Engineer: The target is an ester cyclase from Halobacteria.

Target sequence: MSQSALADRKTAYHDAYIEAWNDHDPDGVVEQFADGGTYVDPLFEEPIGGEEIAEFVRLTAERFPDFRFEQRHVLDVPEESIRIEEWTMHGTHEGMREGLPPTGNTIALDGTSVVEIGAGGIREIRGYYDQKELAEQLGLTFPAVVGQLPTMVVGAAKEVL

Starting minibinder: SREERLMAVYAKIIAQMTTLLNQFFAEIAAVKNNNSLSIKEKRRRIMAIGYKYRRLMMKHHKQFKKDEAAV

Predicted starting complex, target first:
Amino acid sequence: MSQSALADRKTAYHDAYIEAWNDHDPDGVVEQFADGGTYVDPLFEEPIGGEEIAEFVRLTAERFPDFRFEQRHVLDVPEESIRIEEWTMHGTHEGMREGLPPTGNTIALDGTSVVEIGAGGIREIRGYYDQKELAEQLGLTFPAVVGQLPTMVVGAAKEVL
Amino acid sequence: SREERLMAVYAKIIAQMTTLLNQFFAEIAAVKNNNSLSIKEKRRRIMAIGYKYRRLMMKHHKQFKKDEAAV
Repeated sequence: MSQSALADRKTAYHDAYIEAWNDHDPDGVVEQFADGGTYVDPLFEEPIGGEEIAEFVRLTAERFPDFRFEQRHVLDVPEESIRIEEWTMHGTHEGMREGLPPTGNTIALDGTSVVEIGAGGIREIRGYYDQKELAEQLGLTFPAVVGQLPTMVVGAAKEVL
Repeated sequence: SREERLMAVYAKIIAQMTTLLNQFFAEIAAVKNNNSLSIKEKRRRIMAIGYKYRRLMMKHHKQFKKDEAAV
């Protein structure tokens, strides 16, 4: 495969992946993965794949109905199946899932992804971001957490129907 | 050292608040998932849980202020 064809393939899968996330389209995200392709994220102890990725996209859209990934910098590694991306995830924490009531806070979380693209799609995407920074932006760390409880209580009460 | 004692005070309050927050999440989830409760009863219990954990967090915050000042 020529370097031009490799670069075109990497760009096509990577761009479609980001577009599907920003369309809140779980199936569109999964479609960009090769068979057996995996997603690695600080939220999970083990890599996830297939339907687990679709579920994560749905969960993210539920928690942050307005989420959007802003692509900041993309570094293509020539002659390799790798692209590196710096991104910012924007969103407002308005949804409840499982036990985490909405905080109402807006986030702008910076992160980096290493995307390996092989034949048939993404083989692995590995995300890196600071989970403590996320918790801080959500108001869930000391001392902000004391003041955050009223908002979460109201949100939880509204969600019981 | 003073720095070590101060870091221990911060580590303690962070651990205490994390524990309380996780317990708060667990109690909220238990009420939400209790299908034998009416909507009105769920809302009442959620408010009570909120008051309970806010009081507990305020208590630990007050003790943290004393501990910090004593360093």

Analyst: All structures and outcomes here come from computed predictions of the interface, not from measurements.

Engineer: What does Phe24Trp do to the binder?

Analyst: Predicted binding is much weaker. Phe24, in the first helix, rests against the target's Leu149, Met152 and Val153. With tryptophan the binder has no reliable placement, perhaps because the larger ring does not fit these surroundings.

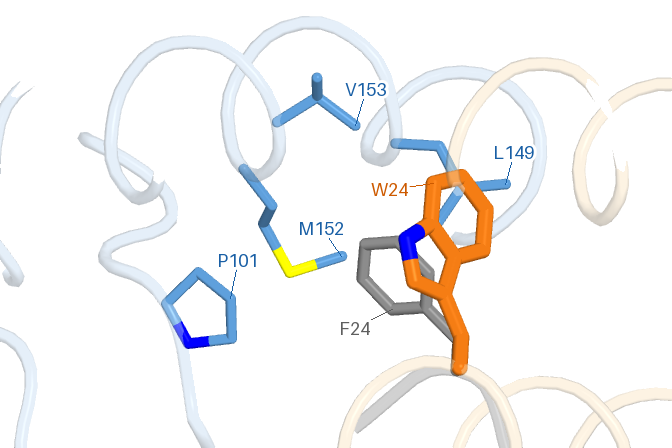
Phe24Trp near target Pro101, Leu149, Met152 and Val153, with the old side chain gray, the new one orange and target residues blue. In every panel, a dashed line is a polar contact in that particular model; the description keeps to bonds found in a majority of the models.

Engineer: How about Lys42Leu, Ile46Asn and Phe64Thr together?

Analyst: The modelled interaction gets weaker, and the pose is uncertain. In the binder's second helix, Lys42 meets target Val160, Ile46 covers Val153, Ala156, Ala157 and Val160, and Phe64 meets Phe142. Polar asparagine and threonine may suit those nonpolar partners poorly, but no change is isolated.

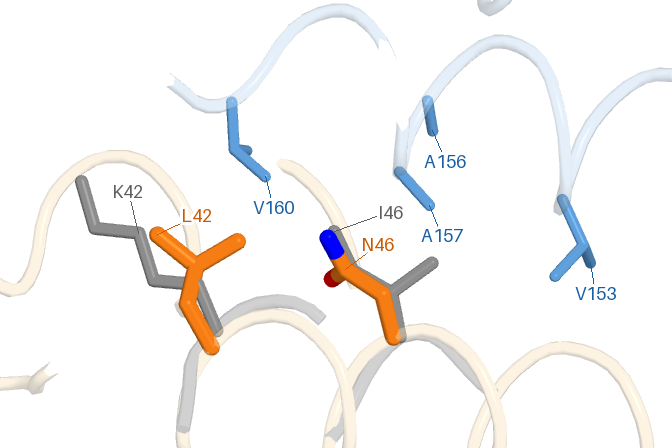
Ile46Asn and Lys42Leu with target Val153, Ala156, Ala157 and Val160.

Engineer: And Phe25Trp, Ile46Leu and Gly50Met?

Analyst: Predicted binding is far weaker, with no dependable pose. Binder Phe25 lies on the target loop at Gly99, Leu100 and Pro101, while Gly50 grazes target Val153. Two positions grow and Ile46 changes its branching, so crowding is plausible.

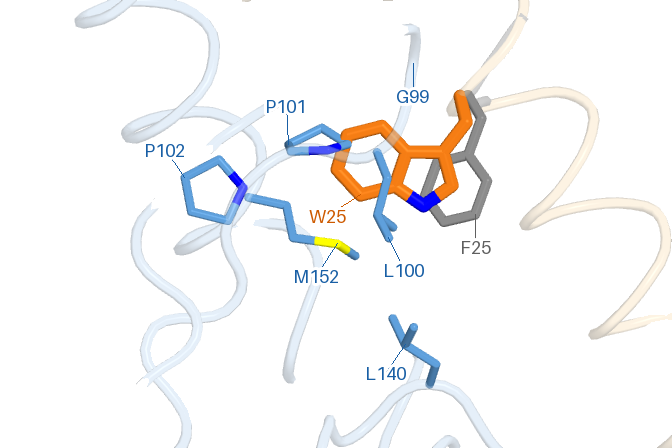
Phe25Trp beside target Gly99, Leu100 and Pro101.

Engineer: What about Phe24Met, Arg43Gln and Tyr53Phe?

Analyst: Predicted binding is about the same, in a different pose. Of the old ring's target partners, Met24 keeps only Val153. Gln43 meets target Leu161 instead of Ala157 and Val160, and position 53 stays peripheral. The starting design remains the parent sequence.

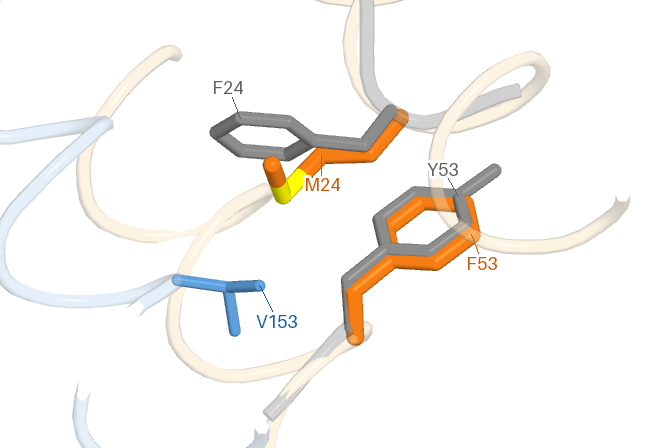
Phe24Met and Tyr53Phe with target Val153.

Engineer: Suppose we take Ile13Leu with Met47Tyr.

Analyst: The modelled interaction gets much weaker. Binder Ile13 contacts target Phe142 and Met47 contacts target Val153, but the candidate has no settled position. Either the altered branching or the rigid tyrosine ring could be responsible.

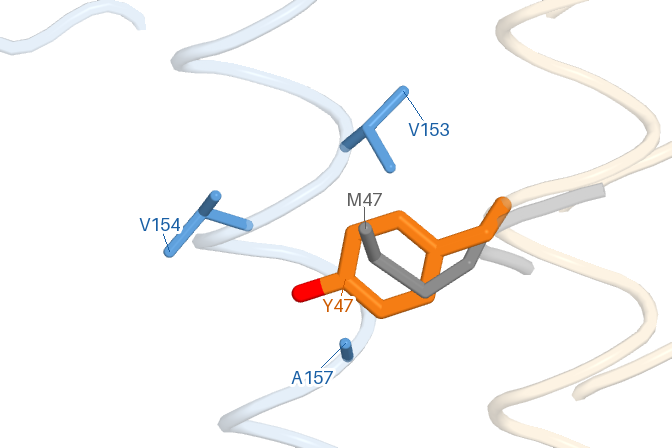
Met47Tyr near target Val153, Val154 and Ala157.

Engineer: How do Ile39Ala and Arg54Gln fare?

Analyst: Predicted binding is stronger, and this becomes the parent sequence. Position 39 trades its contact with target Leu161 for a glancing one with Val160. Gln54, like the arginine, only brushes target Leu149 and Pro150. Binder Ile14 gains target Phe142, while Phe24 loses Leu149 and Met57 loses Val146. Removing a charge beside a nonpolar surface may help, though the contacts give no clear explanation.

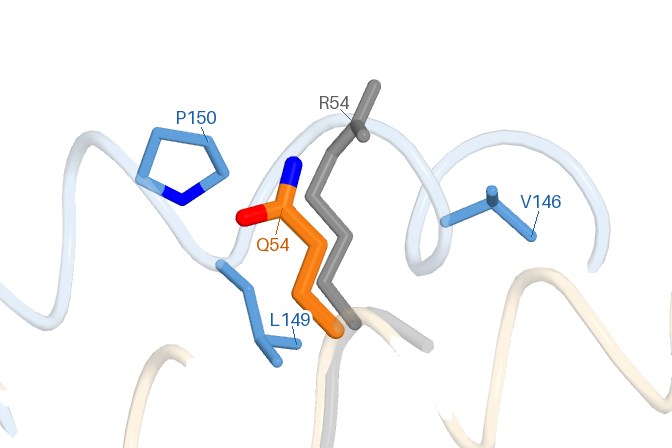
Arg54Gln near target Val146, Leu149 and Pro150.

Engineer: From there, what about Ala39Ile and Ile46Ala?

Analyst: The modelled interaction is essentially unchanged, though the pose shifts. The restored Ile39 finds no consistent partner. Ile46 covers target Ala156, Ala157 and Val160, whereas alanine just skims Ala157. Neither change is kept.

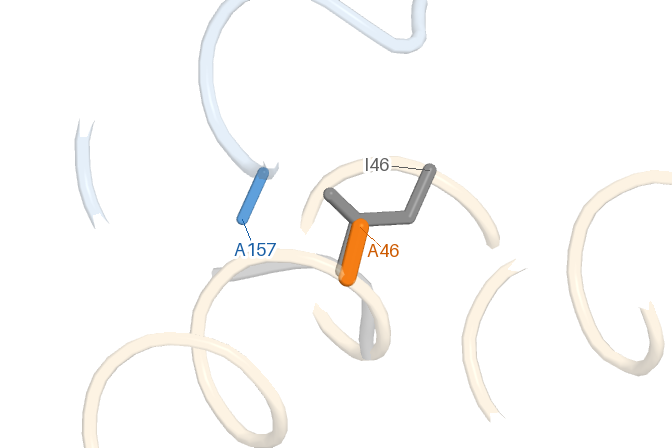
Ile46Ala beside target Ala157.

Engineer: What happens with Ile14Pro and Phe64Tyr?

Analyst: Predicted binding is much weaker, and the placement is unreliable. Both binder positions contact target Phe142 in the parent sequence. Proline lacks the backbone NH for a helical hydrogen bond, so distortion of the first helix is a reasonable suspicion.

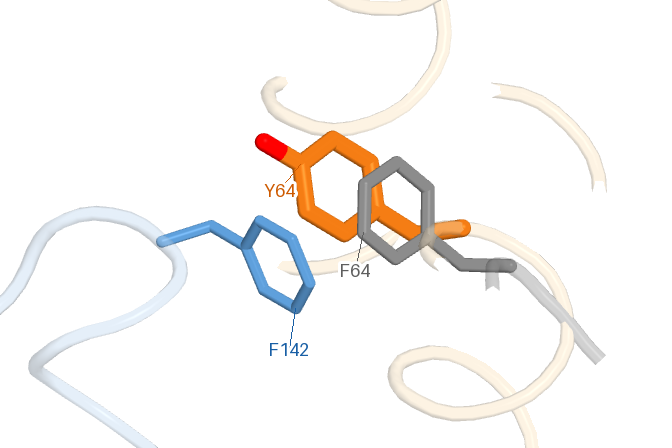
Phe64Tyr beside target Phe142.

Engineer: And Ile13Leu alone?

Analyst: The modelled interaction gets far weaker, with no trustworthy pose. Leucine matches isoleucine in size and is similarly hydrophobic, but branches farther from the backbone. The contact with target Phe142 therefore seems to depend on shape.

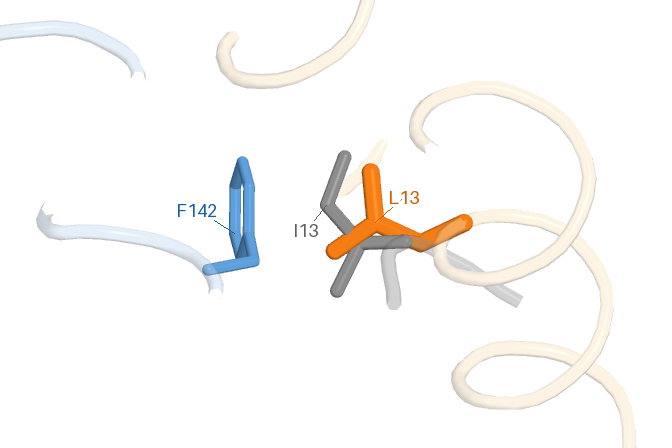
Ile13Leu beside target Phe142.

Engineer: How does Phe25Trp do with Ala29Ile?

Analyst: Predicted binding is weaker. Trp25 hydrogen-bonds to the backbone of target Gly99 and keeps Leu100, but gives up Pro101 and Leu140. Ile29 sits more firmly against Gly99 than alanine does. Elsewhere, binder Phe24 regains target Leu149, while Ile14 loses Phe142 and Ile46 loses Val160. The new hydrogen bond apparently cannot offset the lost nonpolar contacts.

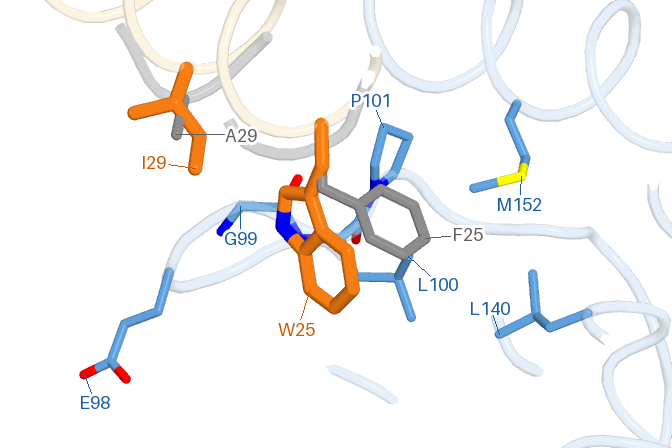
Phe25Trp and Ala29Ile near target Gly99, Leu100, Pro101 and Leu140.

Engineer: What does Phe64Tyr do by itself?

Analyst: It leaves predicted binding about level, and the parent sequence stands. Either ring lies against target Phe142, so the hydroxyl seems tolerated. That points to proline as the trouble in the earlier pair.

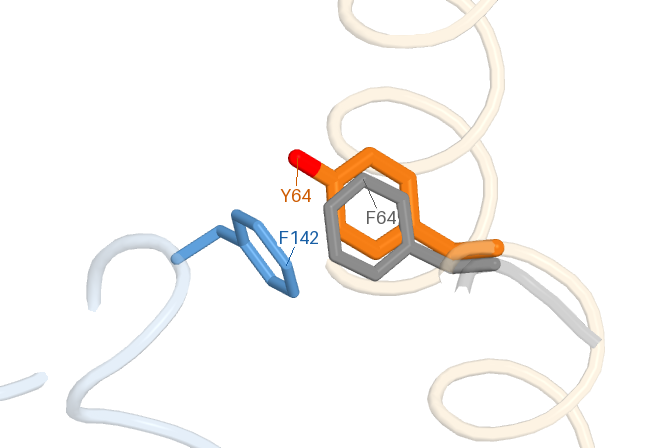
Phe64Tyr with target Phe142.

Engineer: What about Ile13Lys and Met57Lys?

Analyst: The modelled interaction gets much weaker, leaving the pose in doubt. Binder Ile13 faces target Phe142, and Met57 faces target Val145 and Leu149. Burying lysine charges against these hydrocarbon side chains is probably costly.

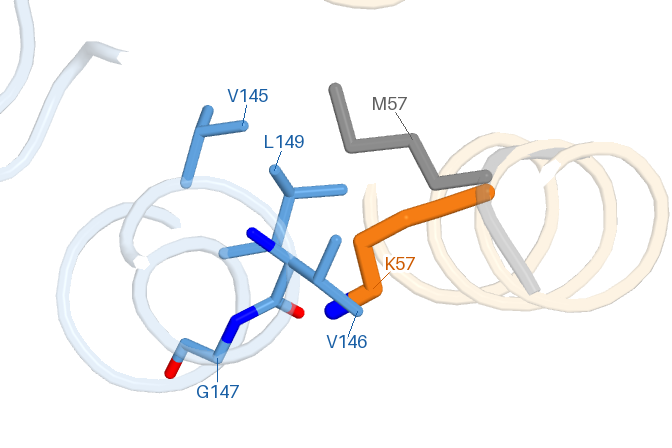
Met57Lys near target Val145, Val146 and Leu149.

Engineer: And Ile13Trp, Phe25His and Arg43Leu?

Analyst: Predicted binding is far weaker, with no convincing placement. Tryptophan adds bulk beside target Phe142, and histidine brings polarity to target Leu100, Pro101 and Leu140. Binder Arg43 contacts target Ala157, Val160 and Leu161 and hydrogen-bonds to the Val160 backbone, which leucine's side chain cannot do. Any of these could contribute.

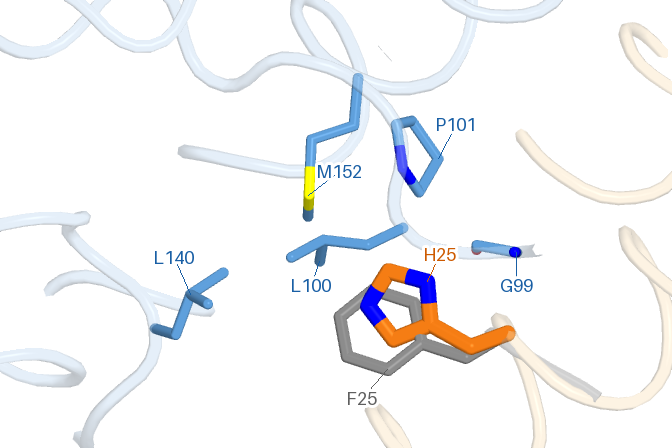
Phe25His near target Leu100, Pro101 and Leu140.

Engineer: How about Arg43Lys with Gly50Ala?

Analyst: The modelled interaction holds roughly steady in another pose, so neither is adopted. Lys43 keeps only target Leu161 and lacks the hydrogen bond, suggesting that bond is dispensable. Ala50 meets target Val154, whereas glycine skims Leu149 and Val153.

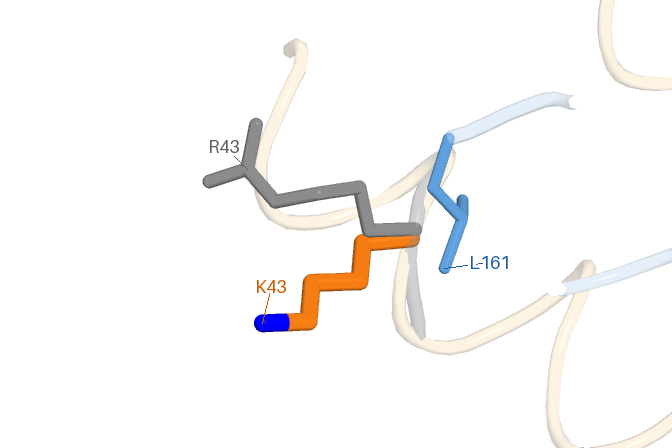
Arg43Lys beside target Leu161.

Engineer: What comes of Leu21Met, Phe24Trp and Ile28Leu?

Analyst: Predicted binding is stronger, and all three enter the parent sequence. Trp24 adds target Pro101 and Leu149 to Met152 and Val153, spanning loop and helix. Leu28 settles against target Gly99 and Pro101, which isoleucine only grazes, while position 21 eases away from Leu140 and Val145. Binder Met47, Tyr51 and Met58 gain target Ala157, Val153 and Val146 respectively, though Met17 loses Val145 and Val146.

Tryptophan alone makes predicted binding much weaker in the starting design, so its effect seems to depend on context. The neighboring changes may make room for it, but no single one can take the credit.

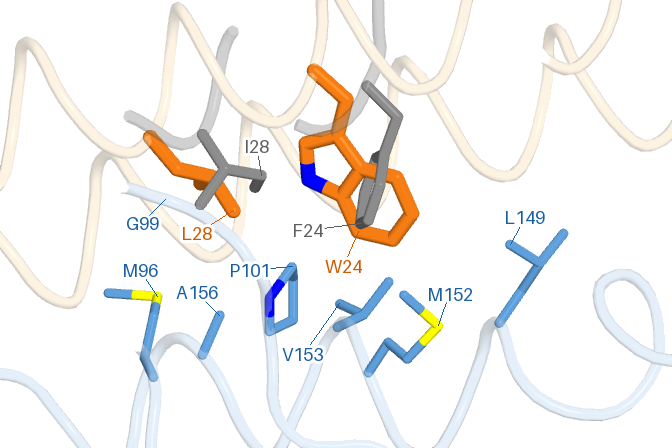
Phe24Trp and Ile28Leu with target Gly99, Pro101, Leu149, Met152 and Val153.

Engineer: What about Lys42Gly and Phe64Ile?

Analyst: The modelled interaction gets far weaker, and the pose is unresolved. Glycine removes the side chain meeting target Val160 and may loosen the binder's helix. Isoleucine takes away the flat ring beside target Phe142. Their effects cannot be separated.

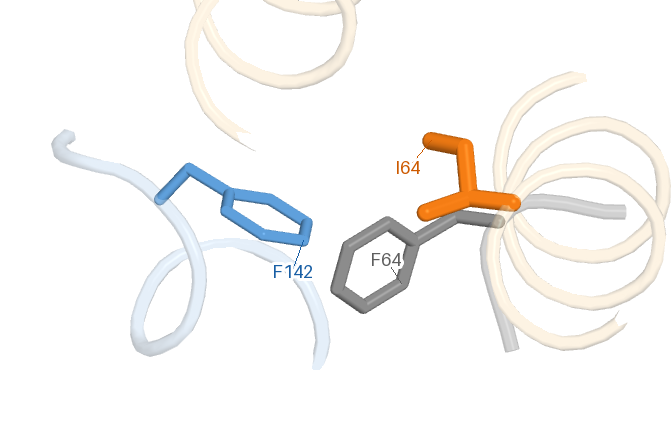
Phe64Ile beside target Phe142.

Engineer: And Met57Trp?

Analyst: Predicted binding is much weaker, without a credible pose. Binder Met57 nestles against target Leu149. A flexible, unbranched chain can adapt to that helix surface, where a broad, rigid indole probably cannot.

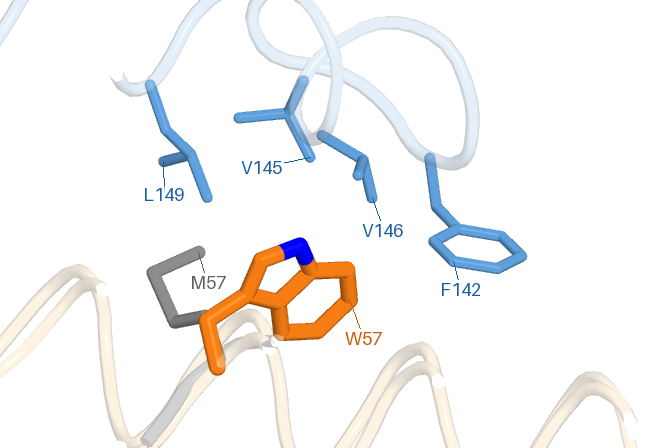
Met57Trp near target Val145, Val146 and Leu149.

Engineer: How does Leu28Tyr fare?

Analyst: The modelled interaction gets much weaker, and the binder's position is unclear. Leu28 fits against target Gly99 and Pro101. Tyrosine may be too long for that space, or may bury its hydroxyl without a partner.

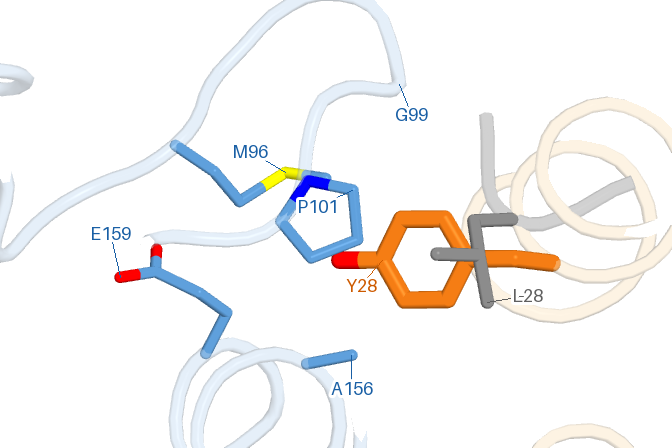
Leu28Tyr near target Met96, Gly99, Pro101 and Ala156.

Engineer: What does Ile46Ala do on its own?

Analyst: Predicted binding is stronger, and the change is kept. Alanine retains target Ala157 and Val160 but releases Ala156, which binder Leu28 picks up. Binder Val31 and Lys32 gain target Val160 as Lys42 loses it. The smaller side chain may let the first helix approach more closely. Its earlier neutral result comes with Ala39Ile and a different parent sequence, so context again seems to matter.

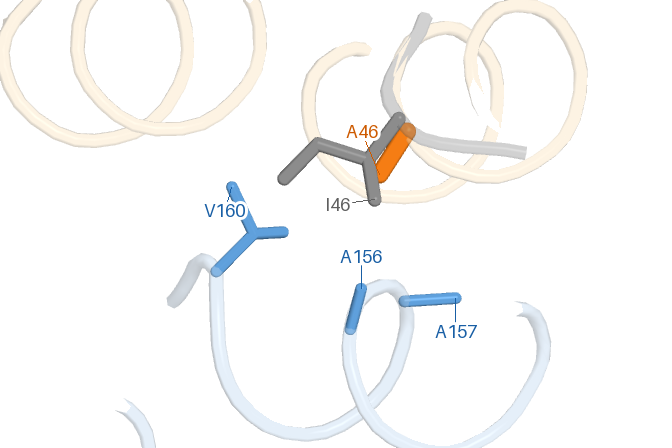
Ile46Ala with target Ala156, Ala157 and Val160.

Engineer: Which design is best overall?

Analyst: That candidate, carrying Leu21Met, Phe24Trp, Ile28Leu, Ile39Ala, Ile46Ala and Arg54Gln. Its predicted binding is far stronger than the starting design's, and its interface is modelled with confidence.

Final sequence: SREERLMAVYAKIIAQMTTLMNQWFAELAAVKNNNSLSAKEKRRRAMAIGYKYQRLMMKHHKQFKKDEAAV

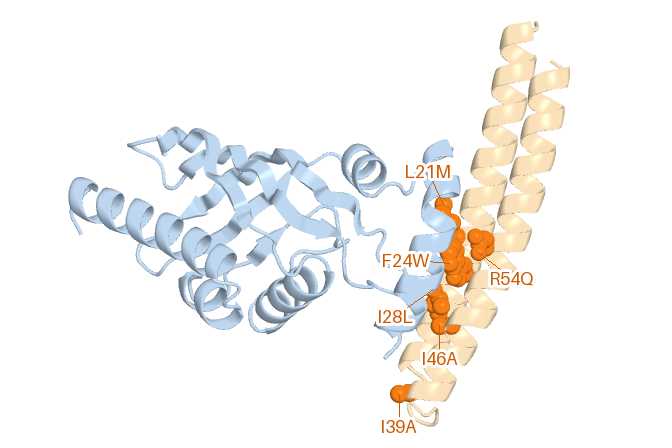
The final complex, with the target pale blue, the binder pale orange and side chains that differ from the start as orange spheres.

Engineer: So what does this target want from a binder?

Analyst: The predictions favor a closely fitted, largely nonpolar face across both binder helices. Target Phe142 is surrounded by binder Tyr10, Ile13, Ile14, Met17, His61 and Phe64. There, isoleucine is preferred at 13, and phenylalanine or tyrosine works at 64.

The target's Gly99 to Pro101 loop suits binder Phe25 and Leu28, with Trp24 bridging to Leu149, Met152 and Val153 when its surroundings allow. Along the target's helical surface from Val146 to Val160, the predictions favor flexible methionine at binder position 57 and, in this setting, small alanine at 46, supported by Met47, Tyr51, Gln54 and Met58. Binder Val31 and Lys32 cover target Val160, while Ala39 and Lys42 meet Leu161.

The predictions argue against large rings at binder positions 28 and 57 and against even a leucine at 13. Less directly, they disfavor proline within the first helix, charges against the nonpolar patches, and trading broad hydrophobic contact for a lone hydrogen bond.